Client: A tyrosine on a helix of the HTH-type transcriptional repressor NicS meets two helices of a 65-residue minibinder. What does the site around it want?

Target: MSPDRTDTEPTPKRRRNKDLTREDILDVATAEFADKGYSGARVDDIAQRTHTTKRMIYYYFTDKETLYQAVLERSYRLIRELEQTLDISGLEPIAAIRAVAELTFDHHEQHPEFIRMVANENILRGEHIRRSPALTGLGAPAVDLLTHILRQGQDAGLFRTDVDALDIHMLISSYCVFRIANQYTFHALFDRDLTAPDLREHLRTMLGDVVVSFLLTRAD

Starting binder: MRKMTEEEKERFLKLIEYVKKKGHPEEEKEMMDLVKMLENGEISYDEFLKRFDEAYERALGENSN

Consultant: That is target Tyr58, with Arg55 and Tyr59 nearby. Every structure and outcome here comes from comparing computed predictions, not from measurement. Each mutant is judged against the reference, the best design so far.

Client: What happens with binder Asn65 to Val?

Consultant: Asn65, in the binder's tail, hydrogen-bonds with target Val43, Asp44 and Lys64, partly through its backbone. The mutant underperforms in silico. It has no reliable pose, but losing the polar amide is a plausible cause.

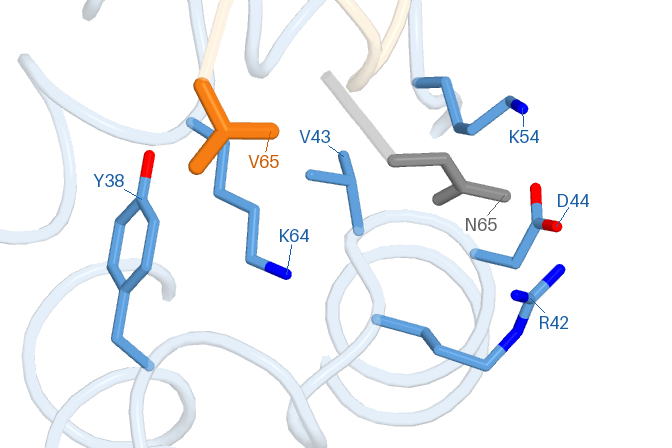
Asn65 to Val, overlaid on the reference pose, with the old side chain gray, the new one orange, and target residues including Val43, Asp44 and Lys64 blue. Throughout, dashed lines are the polar contacts of just the one model drawn; the discussion ignores those that don't recur across predictions.

Client: And binder Tyr18 to His with Asp53 to Glu?

Consultant: Tyr18, on helix 1, rests against target Thr62 and hydrogen-bonds to Asp63; Asp53, on helix 3, forms a salt bridge with target Arg55. This pair underperforms by a wide margin. Its placement is uncertain, and neither replacement can be blamed alone.

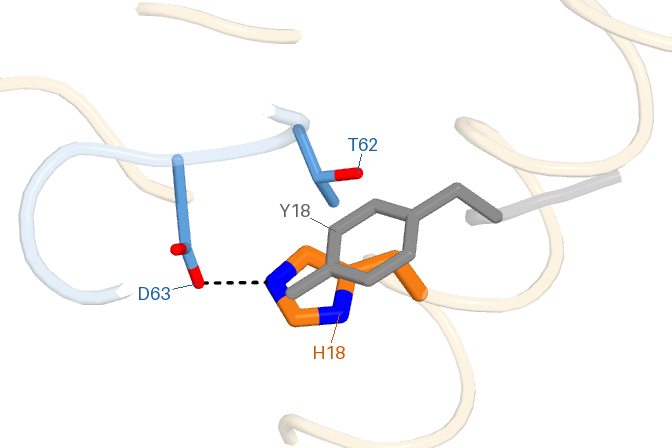
Tyr18 to His beside target Thr62 and Asp63.

Client: What about binder Leu15 to Ile?

Consultant: Leu15, on helix 1, lies against target Arg55 and Tyr58. Isoleucine greatly underperforms in silico. No dependable pose emerges; perhaps branching nearer the backbone fits this spot poorly.

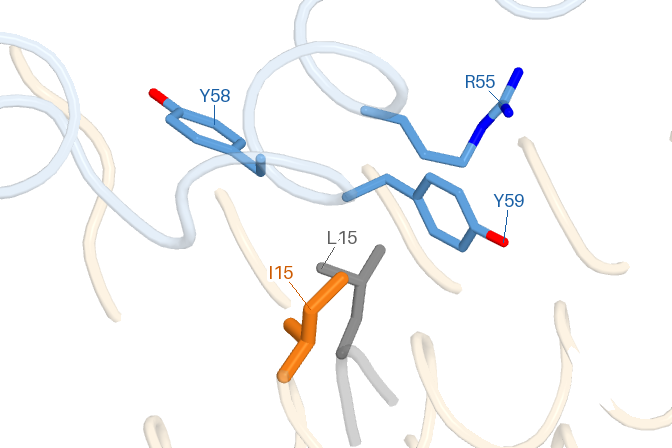
Leu15 to Ile near target Arg55, Tyr58 and Tyr59.

Client: Binder Arg11 to Phe?

Consultant: Arg11 reaches from helix 1 to target Met56 and Tyr59. The mutant underperforms the reference. Its contacts are unresolved, though a rigid ring may be harder to accommodate than a flexible chain.

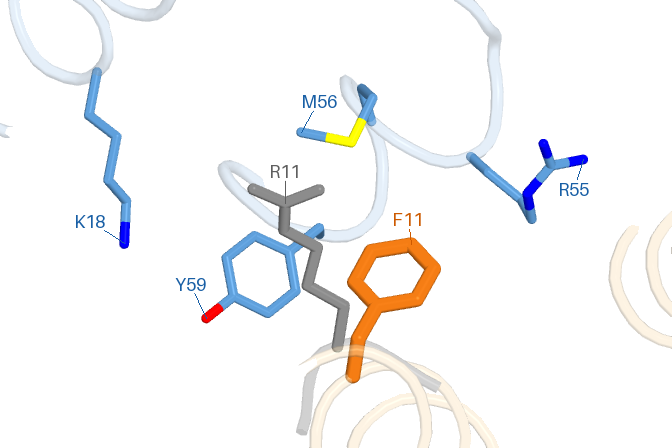
Arg11 to Phe near target Met56 and Tyr59.

Client: How does binder Leu60 to Arg fare?

Consultant: Leu60, on helix 3, leans on target Tyr58. With arginine, the design underperforms heavily and cannot be placed reliably. A long, charged side chain possibly suits this space less than a compact, nonpolar one.

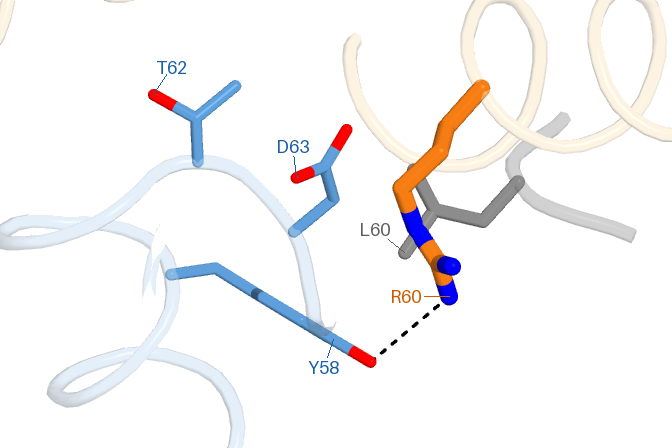
Leu60 to Arg with target Tyr58, Thr62 and Asp63.

Client: And binder Asn65 to Asp?

Consultant: This alters the tail residue bonded to target Val43, Asp44 and Lys64. It underperforms severely in silico. Without a trustworthy pose, repulsion from target Asp44 is only an inference, but the shape hardly changes while the charge does.

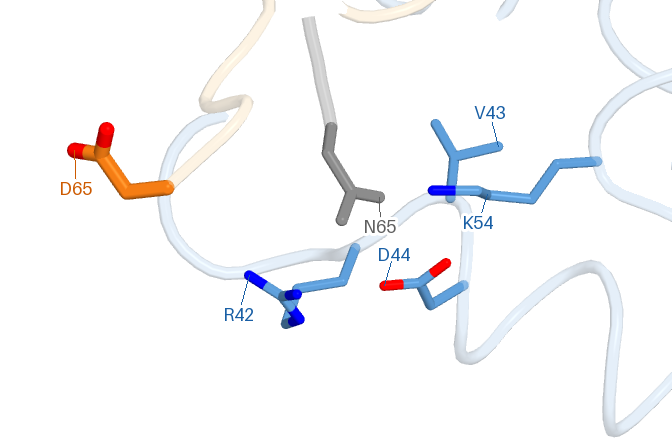
Asn65 to Asp, overlaid on the reference pose, near target Val43 and Asp44.

Client: Binder Asn65 to Glu?

Consultant: The same hydrogen bonds are involved. Glutamate underperforms the reference, again with no clear pose. Charge may contribute, but valine's result suggests that the amide itself matters too.

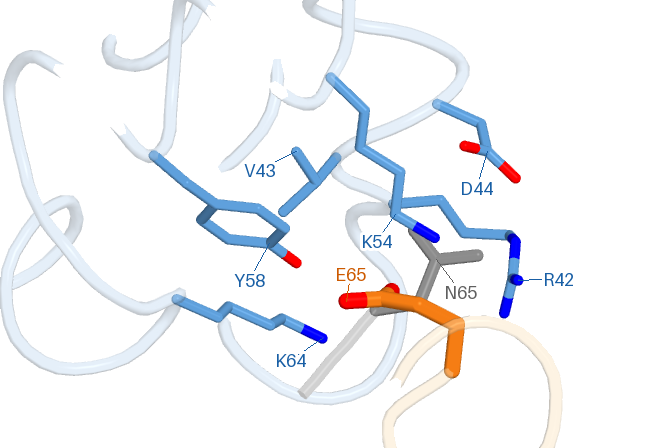
Asn65 to Glu near target Val43, Asp44 and Lys64.

Client: What about binder Arg11 to Thr with Ser64 to Ala?

Consultant: Arg11 contacts target Met56 and Tyr59, while Ser64, in the tail, only grazes target Val43, Tyr58 and Lys64. The mutant outperforms in silico and becomes the reference. Thr11 keeps the Tyr59 contact, Ala64 remains peripheral, and binder Glu57 now presses against target Lys54 and Tyr58, hydrogen-bonding to the latter. Helix 3 may sit better, though the credit cannot be divided between the replacements.

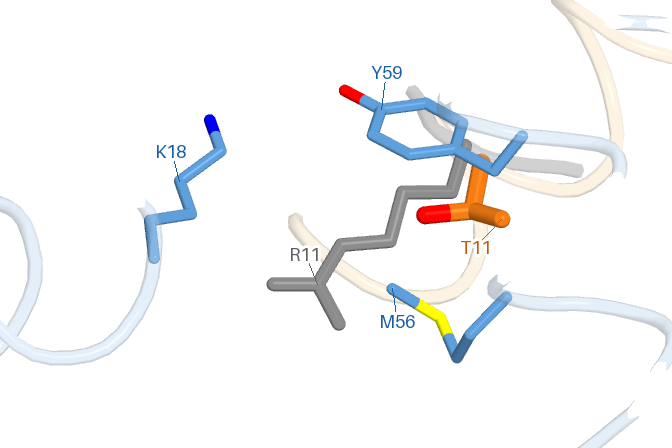
Arg11 to Thr with target Lys18, Met56 and Tyr59.

Client: And binder Thr11 to Ala with Asn65 to Trp?

Consultant: Thr11 touches target Tyr59, and Asn65 now bonds with target Tyr58 as well as its earlier partners. Together the replacements underperform sharply, leaving no credible pose. Either lost packing or a bulky ring in the tail could be responsible.

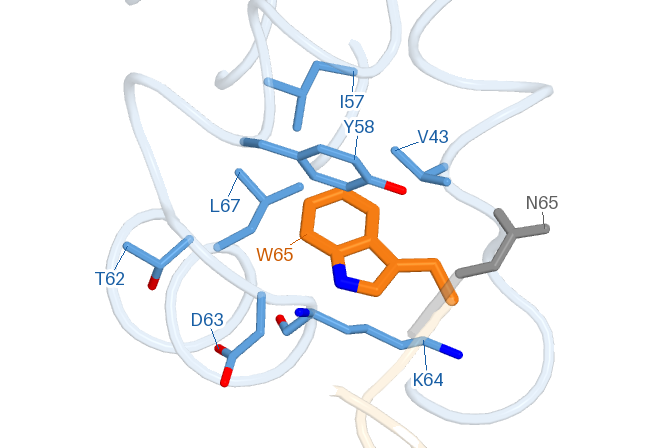
Asn65 to Trp near target Val43, Tyr58 and Lys64.

Client: Binder Lys14 to His?

Consultant: Lys14, on helix 1, lies along target Tyr59 and hydrogen-bonds to its backbone. Histidine outperforms in silico and is carried forward. It keeps the packing without that bond; binder Asp53 gains packing against target Arg55, while binder Tyr18 loses its bond to target Asp63. Ring against ring may be favorable, but these contacts do not clearly explain the gain.

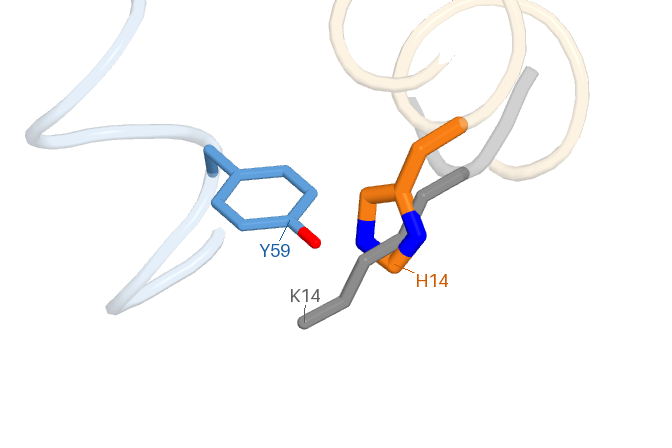
Lys14 to His beside target Tyr59.

Client: What about binder Asp53 to Trp with Leu60 to Tyr?

Consultant: Asp53 pairs with target Arg55, and Leu60 sits against target Tyr58 and Asp63. This mutant underperforms markedly, and its pose is unsettled. Tryptophan cannot form the salt bridge, and either ring might crowd the interface.

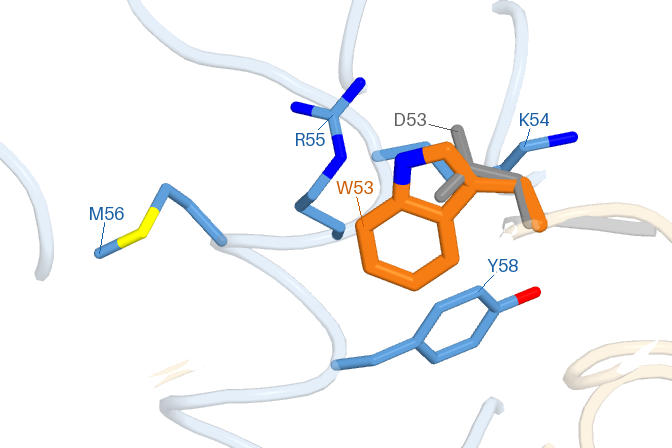
Asp53 to Trp, overlaid on the reference pose, near target Lys54, Arg55 and Tyr58.

Client: How does binder Tyr18 to Asn fare?

Consultant: Tyr18 at this point just rests on target Thr62. Asparagine outperforms by a wide margin in silico, giving a new reference. It retains that contact and hydrogen-bonds to the backbone of target Tyr58. The pose shifts: target Tyr59 gains hydrogen bonds with binder Glu10 and His14 and contact with Leu15, while binder Asp53, Glu57 and Leu60 lose some packing. The short amide probably lets helix 1 settle more snugly.

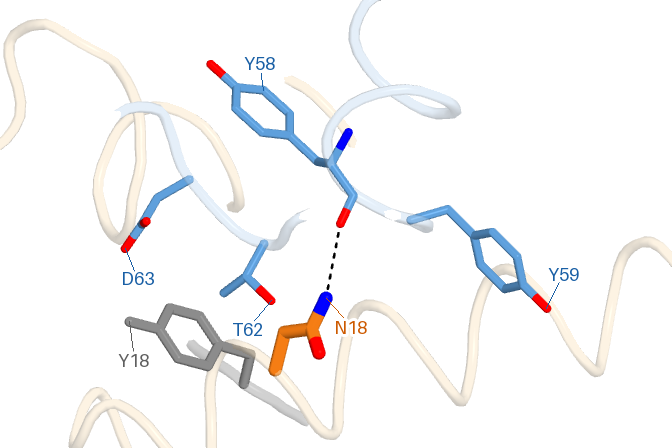
Tyr18 to Asn with target Tyr58, Tyr59, Thr62 and Asp63.

Client: And binder Lys22 to Asn with Asp53 to Gln?

Consultant: Lys22, on helix 1, touches target Thr62 and forms a salt bridge with Asp63; Asp53 forms one with target Arg55. The combination strongly underperforms. Asn22 merely brushes target Thr62, and Gln53 target Lys54. Losing the charge pairs is the likely cause, though their separate costs are unknown.

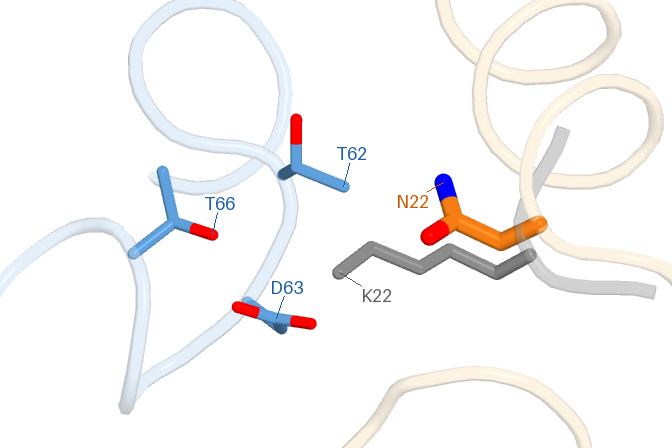
Lys22 to Asn near target Thr62, Asp63 and Thr66.

Client: Binder His14 to Leu?

Consultant: His14 lies against target Tyr59 and now bonds to its backbone. Leucine underperforms in silico. The packing survives, but that bond disappears, as does the one between binder Glu10 and Tyr59. In this pose, nonpolar contact alone seems a poor substitute.

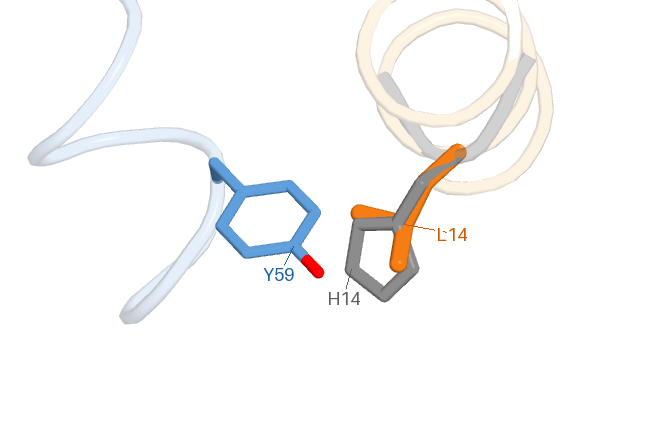
His14 to Leu beside target Tyr59.

Client: What about binder Leu60 to Ser?

Consultant: In the shifted pose, Leu60 only skims target Tyr58, Thr62 and Asp63. The mutant underperforms greatly. Serine still grazes Thr62 and Asp63, so local contacts explain little. Elsewhere, binder Glu10 gains packing with target Tyr59, but binder Lys22 loses it with target Thr62, and binder Glu62 loses its salt bridges to target Arg42 and Lys64. Leucine may help position the tail.

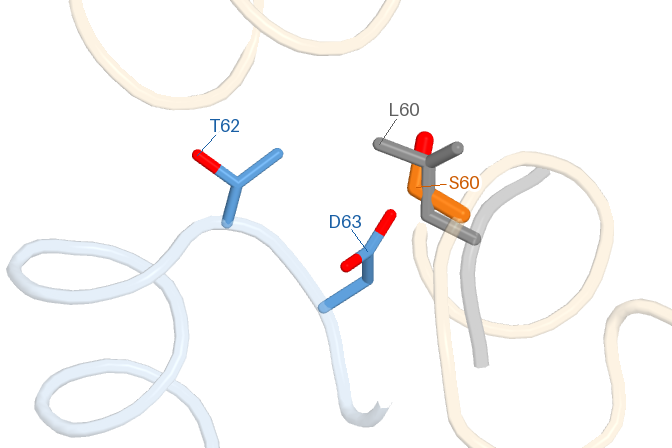
Leu60 to Ser near target Thr62 and Asp63.

Client: Where does that leave the design?

Consultant: The best overall carries Arg11 to Thr, Lys14 to His, Tyr18 to Asn and Ser64 to Ala. It far outperforms the start in silico, with a confidently predicted interface.

Final binder: MRKMTEEEKETFLHLIENVKKKGHPEEEKEMMDLVKMLENGEISYDEFLKRFDEAYERALGENAN

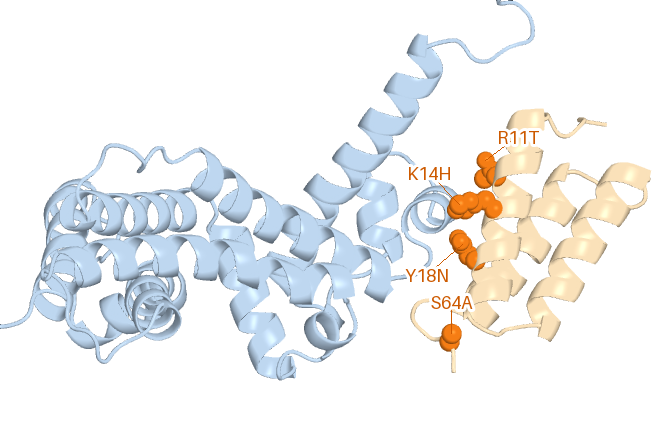
The final complex, with the target pale blue, the binder pale orange, and side chains that differ from the start as orange spheres.

Client: So what does NicS want from a binder?

Consultant: On binder helix 1, the predictions favor modestly sized side chains around target Tyr58 and Tyr59: Thr11 and Leu15 for packing, and His14 and Asn18 for hydrogen bonds to the target backbone. Binder Phe12 covers target Arg55, and binder Tyr56 lies against target Tyr58.

Around that core they favor complementary charges, with binder Glu7, Lys22, Asp53 and Glu57 meeting target Lys18, Asp63, Arg55 and Lys54 respectively, and binder Glu62 meeting target Arg42 and Lys64. They also favor keeping binder Leu60 despite its light contact. Binder Asn65 is preferred in the earlier pose, although it is not among the final contacts.

The binder replacements they disfavor are phenylalanine at 11, leucine at 14, isoleucine at 15, arginine or serine at 60, and neutralizing Lys22 and Asp53 together.